Student: A tryptophan sits on a helix at this site, among hydrophobic and positively charged side chains. The target is a GIY-YIG domain-containing protein from Cyanophyceae, possibly just one domain: MTSGIYIMTNKSNGNRYVGYSENIEVSYAENIRQLKEGTFGKKFESLVRDFETFGENAFICGVLEVTANDSSLMEKRSKYWKDLIQSEYNQHSS

The starting antibody Fv, numbered sequentially along each chain, is: VH: QVQLVQSGAEVKKPGASVKVSCKASGYTSTDDFIHWVRQAPGQGLEWMGRIELDYGLTKYAPRLQDRVTMTRDTSTSTVYMELSSLRSEDTAVYYCARQYFDEPLTIGVWGQGTTVTVSS VL: DVVMTQSPLSLPVTLGQPASISCKSSQSFEELLGFDPLNWFQQRPGQSPRRLIYKVSDRASGVPDRFSGSGSGTDFTLKISRVEAEDVGVYYCMQFGPDLITFGQGTRLEIK

The predicted pose of the binder on its target:
């Protein structure tokens, strides 16, 4: 059980998604399940399209930072990583 | 100008423990990491681990994880590195070094080093 | 395990001449991160290490422009365009992996 900041990288085009979770392994598996089922969040249209185009095998997951299980801390650190990496799949702003 | 001040030299016998301190003078951010790196006489640099200052989360080098403990005291802006079951091979200069949370995967400021000598 | 290999380990250089130090990593982070977390440090005799370069090629504050870094993936280079007497010391590359920091063995730069 690992809480912190993680990344999903599309090996085919280098596009990236940064997320955070109190349990990274479970959340990554859930993301993949939702992408397969077409129920992944509607703000992430480019990720959904690329997943349909390139398939699951194009994606790799990694841990960027292990953190305390504190949602405000994780949100702050996620923003740091999103800004540093310029993660393409996170560019859908409100 | 040194922003990290380490405790003084130590002489220890094999089997003992040593605890080295690193105080961050002028330090205001708790999001940073303090890394520990050691250097045996005539040898290269060996990363030992790091501690995140705000929550005290640690990551240790696998070769040392059974013997190293890092802690912090937020009231004094001080971090500690303790190495147990000392051997002669642990004779080295021990450095603390600061990673600012907003820098891209680098280490900036280094302490002056603490010489630890393990001899029988 | 990540292994960082520097060459040469000993580098005698005539004052005013260029110097080049190679660093090779057994693992690339470029695919995962979109950049290479490769750093260079200088350790002058009797001193603590000092950061020279981070993110492959970004010079730290106060580092002279005769120092430059280049490379990508697993192959990186530190260059000194004109070696000065104050450049004597040991140079280390370091890869800042998310889980593990690894230093190269060091390259001793000597005059003559």
């Amino acid at each position: 059980m690992t809480s912190g900041i993680y990344i999903m990288t599309n090996k085919s085009n280098g596009n990236r998604y940064v997320g955070y979770s109190e349990n990274i392994e479970v959340s990554y598996a859930e993301n993949i399940r939702q992408l397969k089922e077409g129920t992944f969040g509607k703000k992430f249209e480019s990720l959904v399209r690329d997943f349909e185009t390139f398939g699951e095998n194009a994606f790799i997951c990694g841990v960027l930072e292990v953190t305390a299980n504190d949602s405000s801390l994780m949100e702050k650190r996620s923003k740091y990583w999103k800004d540093l990496i310029q993660s393409e799949y996170n560019q859908h702003s409100s | 100008q040194v922003q990290l001040v380490q405790s003084g030299a130590e002489v220890k016998k094999p089997g003992a423990s040593v605890k080295v301190s690193c105080k961050a003078s002028g330090y205001t951010s708790t999001d940073d990491f303090i890394h520990w790196v050691r250097q045996a006489p005539g040898q290269g640099l060996e990363w030992m681990g790091r501690i995140e200052l705000d929550y005290g989360l640690t990551k240790y080098a696998p070769r040392l994880q059974d013997r190293v403990t890092m802690t912090r005291d937020t009231s004094t802006s001080t971090v500690y590195m303790e190495l147990s079951s000392l051997r002669s091979e642990d004779t080295a200069v021990y450095y603390c070094a600061r990673q600012y949370f907003d820098e891209p995967l680098t280490i900036g400021v280094w302490g002056q080093g603490t010489t630890v000598t393990v001899s029988s | 395990d990540v292994v960082m290999t520097q060459s040469p380990l000993s580098l005698p250089v005539t004052l005013g001449q260029p110097a080049s130090i190679s660093c090779k990593s057994s693992q690339s982070f470029e695919e995962l991160l979109g950049f290479d977390p490769l750093n260079w440090f200088q350790q002058r005799p009797g001193q603590s290490p000092r950061r020279l370069i981070y993110k492959v090629s970004d010079r730290a504050s106060g580092v002279p422009d005769r120092f430059s870094g280049s490379g990508s993936g697993t192959d990186f280079t530190l260059k000194i365009s004109r070696v000065e007497a104050e450049d004597v010391g040991v140079y280390y590359c370091m890869q800042f992996g998310p889980d593990l920091i690894t230093f190269g063995q060091g390259t001793r730069l000597e005059i003559k």

Tutor: Every structure and every effect on binding here is computed, not measured. Each design is compared with the template, the best one so far.

Student: Heavy-chain F101 packs against target R77; light-chain E31 rests on target K11 and makes a backbone hydrogen bond to R16. What about F to L at position 101 and E to W at position 31?

Tutor: That is a poorer predicted binder. No reliable pose emerges, so contacts cannot explain why.

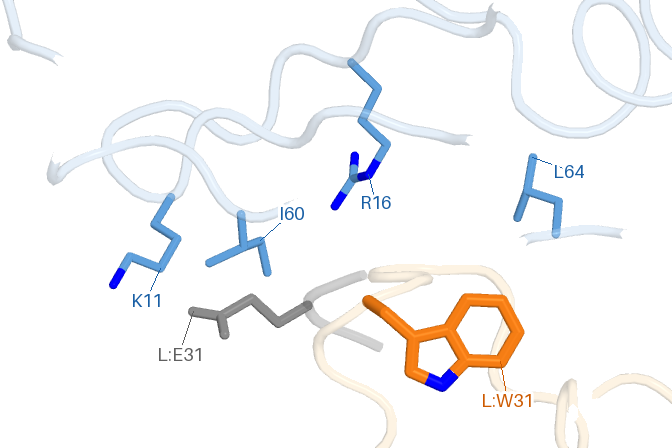
Light-chain E to W at position 31, overlaid on the template's pose near target K11, R16, I60 and L64 (old side chain gray, new orange, target blue). Dashes in these pictures mark polar contacts in a single prediction; the description keeps to bonds found in a majority of the models.

Student: Heavy-chain F33 grazes target E65, and heavy-chain D102 grazes target Y80. What about F to M at position 33 and D to N at position 102?

Tutor: Predicted binding is about level, so the template stays. M33 brushes target R77, N102 has no lasting contact, and heavy-chain Y55 loses its packing with target A68 and hydrogen bond to D70. Neither replaced side chain seems essential.

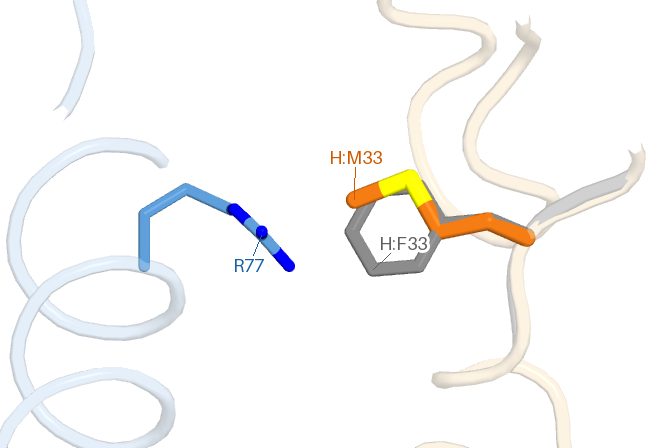
Heavy-chain F to M at position 33 near target R77, with the template overlaid on the new pose.

Student: And D to T at heavy-chain position 102, with G to E at light-chain position 34, where glycine skims target R16?

Tutor: The modelled interface deteriorates sharply, leaving no dependable pose. The light-chain loop may need glycine's smallness or flexibility, but neither mutation is isolated.

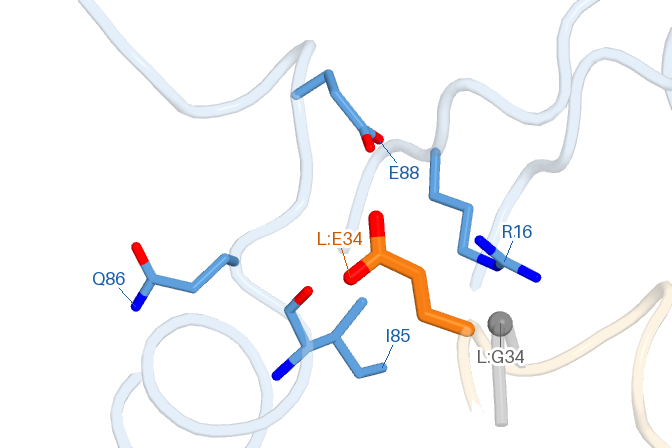
Light-chain G to E at position 34, with target R16, I85, Q86 and E88.

Student: Heavy-chain L105 rests on target W81. Light-chain L32 nestles against target I7, I60 and G62, with backbone hydrogen bonds to T9 and R16. What about L to P at position 105 and L to I at position 32?

Tutor: The modelled interface holds roughly steady, and neither is kept. P105 contacts target W81 and L84. I32 retains only the bond to target R16, which light-chain E30's backbone now also reaches. Gains may offset losses.

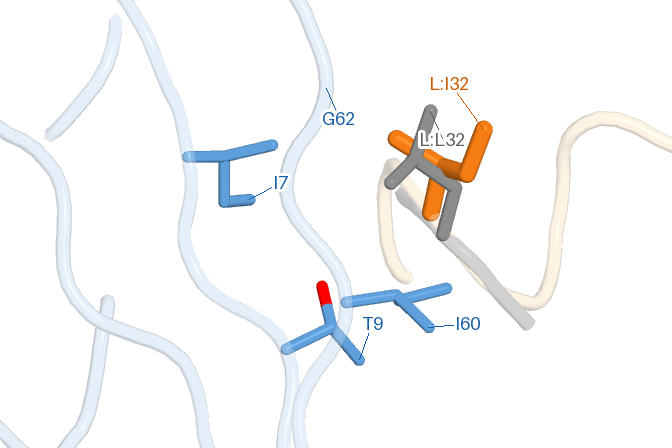
Light-chain L to I at position 32, with target I7, T9, I60 and G62.

Student: Heavy-chain Y55 covers target A68, D70 and L73, hydrogen-bonding to D70. Light-chain L33 brushes target R16, L64 and I85. Suppose we take Y to T at position 55 and L to R at position 33?

Tutor: This is a far poorer predicted binder, with no trustworthy placement. Threonine may be too small to replace the ring, and arginine may be repelled by target R16.

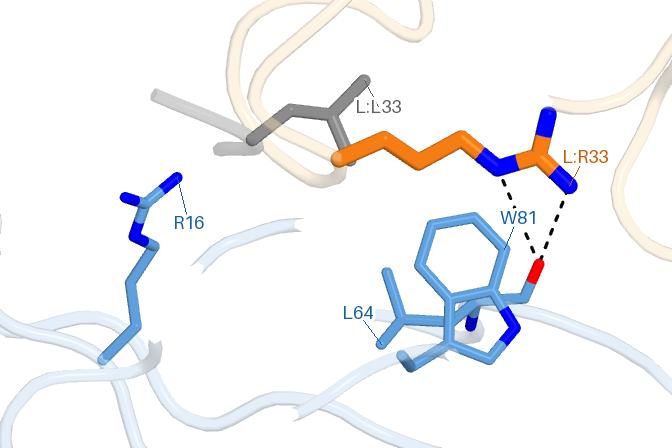
Light-chain L to R at position 33, with target R16, L64 and W81.

Student: What about D to A at heavy-chain position 102, beside target Y80, and L to F at light-chain position 32, on the target's strands?

Tutor: The modelled interface deteriorates greatly, and the pose is uncertain. Phenylalanine may fit the strands badly, though alanine could contribute.

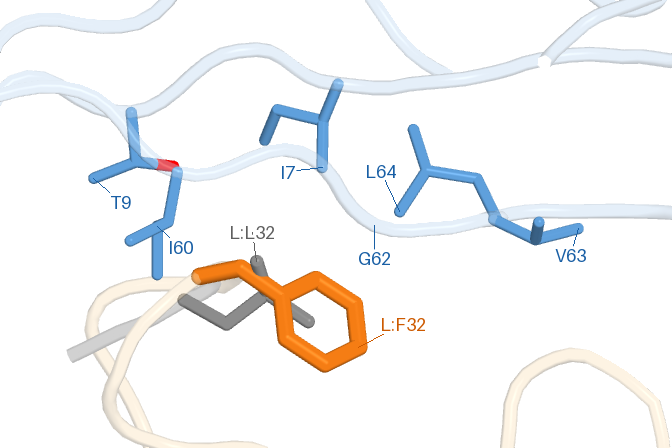
Light-chain L to F at position 32, with target residues including I7, I60 and G62.

Student: Light-chain L33 and G34 both lightly touch target R16. How do L to R at position 33 and G to W at position 34 fare?

Tutor: They give a much poorer predicted binder, without a settled pose. Added bulk and positive charge beside target R16 are plausible causes.

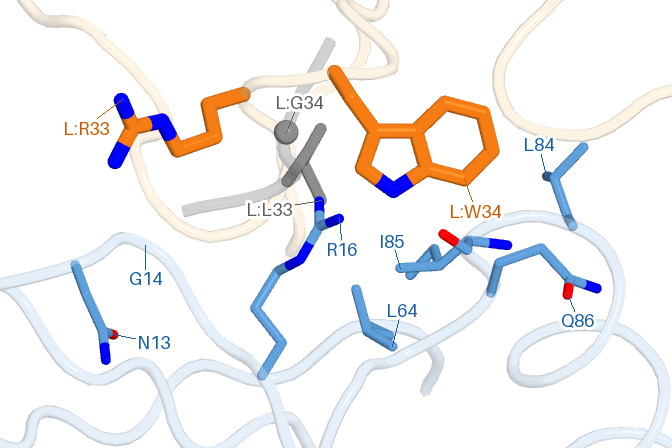
Light-chain L to R at position 33 and G to W at position 34, with target residues including R16, L64 and I85.

Student: Heavy-chain D31 forms a salt bridge with target K76. What about D to G at position 31, plus L to F at light-chain position 33, near target L64?

Tutor: The modelled interface deteriorates badly, with no convincing pose. Glycine cannot make that bridge, and the ring may crowd its neighbours; either could matter.

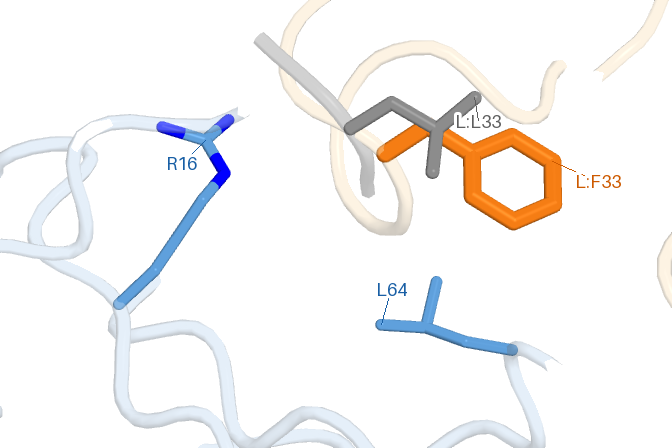
Light-chain L to F at position 33, with target R16 and L64.

Student: Heavy-chain E103 has a backbone hydrogen bond to target Y80, and light-chain F35 leans on target L84. What about E to D at position 103 and F to I at position 35?

Tutor: This is a better predicted binder and becomes the template. Both contacts persist, and heavy-chain L105 now also reaches target L84. The smaller side chains may let the loops settle against the helix, though their contributions cannot be separated.

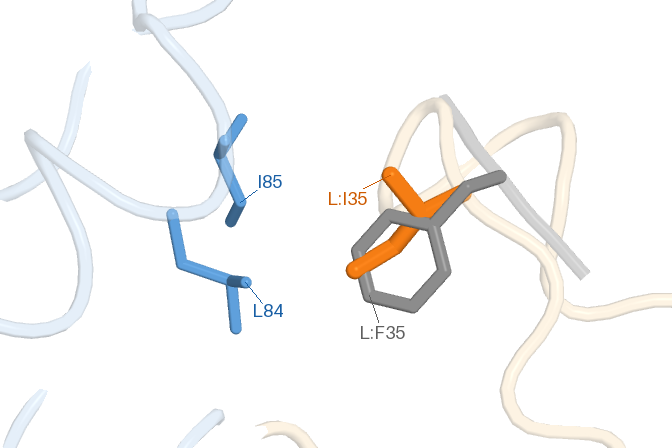
Light-chain F to I at position 35, with target L84 and I85.

Student: Heavy-chain F101 now lies against target K76 and R77, with a backbone hydrogen bond to R77; heavy-chain L105 covers target W81 and L84. What about F to W at position 101 and L to V at position 105?

Tutor: The result is a far poorer predicted binder that cannot be placed reliably. Tryptophan may be too large, or valine a poor fit for the loop.

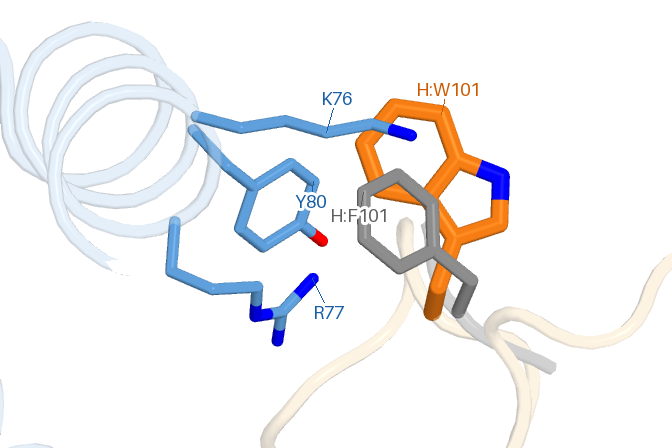
Heavy-chain F to W at position 101, with target K76, R77 and Y80.

Student: And D to E at heavy-chain position 31, target K76's partner, with G to M at light-chain position 97, which has no stable target contact?

Tutor: The modelled interface improves, and both join the template. Heavy-chain E31 keeps the salt bridge and adds packing against target K76, perhaps through its longer reach. M97 grazes target V63 and L64, while heavy-chain R50 and light-chain D99 gain hydrogen bonds to target V66's backbone. Either mutation could be responsible.

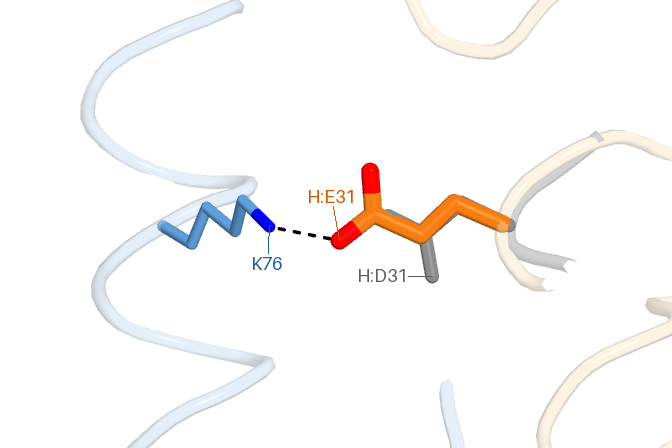
Heavy-chain D to E at position 31, with target K76.

Student: What about F to Y at heavy-chain position 101, against target K76 and R77, with L to F at light-chain position 32, against target I7, I60 and G62?

Tutor: That is a much poorer predicted binder. Y101 keeps its contacts, but F32 loses target I60, and light-chain E31 loses target K11. The new ring may displace the light-chain loop, though tyrosine's hydroxyl could also cost something.

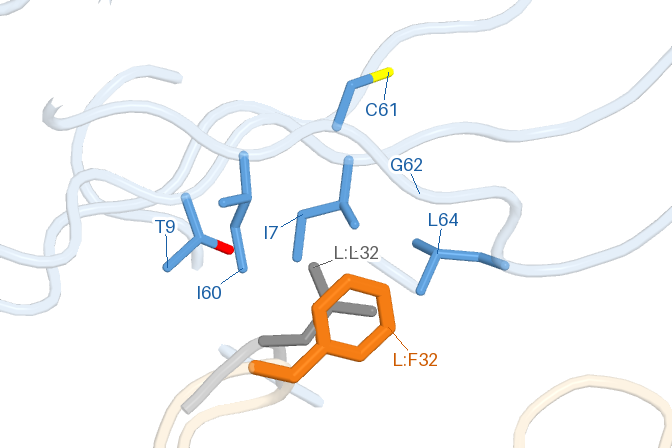
Light-chain L to F at position 32, with target residues including I7, T9 and I60.

Student: In the light chain, what about L to P at position 32, on those strands, and I to F at position 35, on target L84?

Tutor: The modelled interface deteriorates steeply, leaving the pose unresolved. Proline lacks an amide hydrogen and restricts the backbone, which might disrupt bonding to target T9 and R16. F35 also reverses a retained mutation.

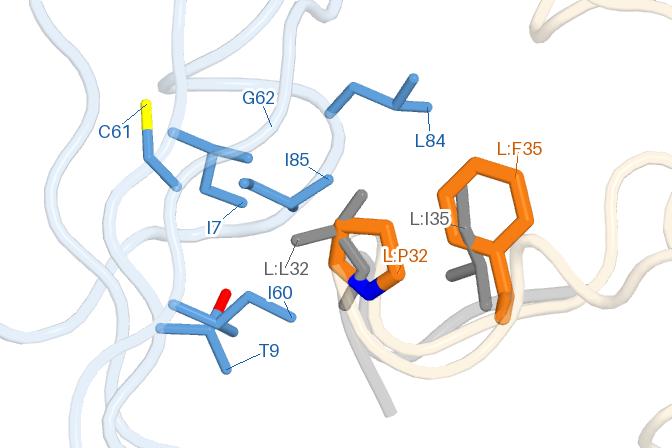
Light-chain L to P at position 32 and I to F at position 35, with target residues including I7, I60 and L84.

Student: Heavy-chain Y55 hydrogen-bonds to target D70, and light-chain E30 now has a backbone bond to target R16. What about Y to F at position 55 and E to L at position 30?

Tutor: The pair makes a better predicted binder, the new template. F55 still covers target A68, D70 and L73, while L30 only brushes target R16. Both hydrogen bonds vanish, so the contacts do not explain the gain, but the hydroxyl appears dispensable.

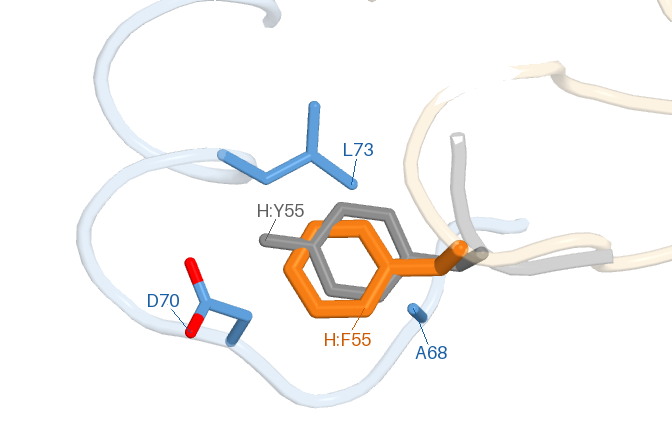
Heavy-chain Y to F at position 55, with target A68, D70 and L73.

Student: Heavy-chain Q99 skims target R77; light-chain L33 skims target R16, L64, W81 and I85. What about Q to Y at position 99 and L to D at position 33?

Tutor: The modelled interface deteriorates severely, with no credible pose. Aspartate may be costly among those hydrophobic residues, though tyrosine's bulk could contribute.

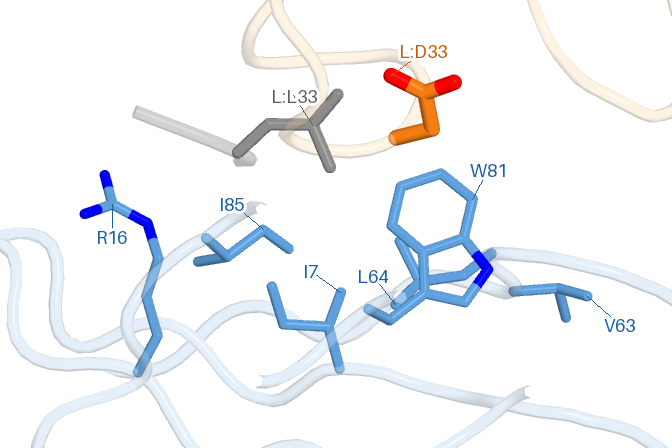
Light-chain L to D at position 33, overlaid on the template's pose near target residues including R16, L64, W81 and I85.

Student: And F to Y at heavy-chain position 101, on target K76 and R77, with L to I at light-chain position 32, on target I7, I60 and G62?

Tutor: It is a far poorer predicted binder. Both keep their backbone bonds, but Y101 loses its packing and I32 packs only against target I7. Heavy-chain R50 and L105 lose hydrogen bonds to target V66 and Y80, respectively. Since I32 is tolerated in an earlier design, tyrosine or the changed surroundings may be responsible.

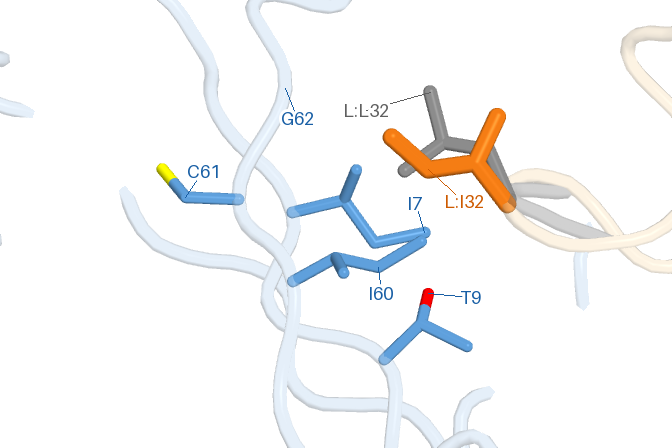
Light-chain L to I at position 32, with target I7, T9, I60, C61 and G62.

Student: Which design is best overall?

Tutor: The template carrying heavy-chain E31, F55 and D103 with light-chain L30, I35 and M97. It is a far better predicted binder than the start, with a confidently modelled interface: VH: QVQLVQSGAEVKKPGASVKVSCKASGYTSTEDFIHWVRQAPGQGLEWMGRIELDFGLTKYAPRLQDRVTMTRDTSTSTVYMELSSLRSEDTAVYYCARQYFDDPLTIGVWGQGTTVTVSS VL: DVVMTQSPLSLPVTLGQPASISCKSSQSFLELLGIDPLNWFQQRPGQSPRRLIYKVSDRASGVPDRFSGSGSGTDFTLKISRVEAEDVGVYYCMQFMPDLITFGQGTRLEIK

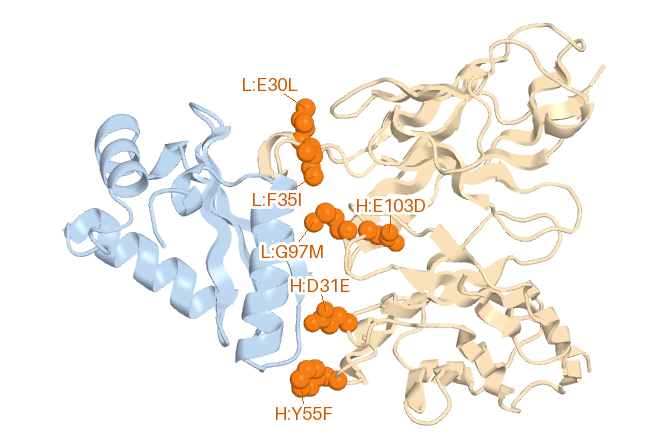
The final complex, with the target pale blue, the binder pale orange and side chains that differ from the start as orange spheres.

Student: So what does this target want?

Tutor: The mutations come in pairs, so individual preferences are inferred. On the target's strands, the predictions favor light-chain L32 against target I7, I60 and G62, with backbone bonds to T9 and R16. They also favor light-chain M97, with heavy-chain R50 and light-chain D99 bonding to target V66.

Along the helix, they favor acidic heavy-chain E31 at target K76, heavy-chain F101's ring on target K76 and R77, and short heavy-chain D103 at target Y80. Aliphatic heavy-chain L105 and light-chain I35 cover the patch around target W81 and L84, while heavy-chain F55 supplies a ring for target A68, D70 and L73.

The predictions argue against replacing heavy-chain F101, putting phenylalanine or proline at light-chain position 32, or adding charge or bulk at light-chain L33 and G34, however light their contacts look.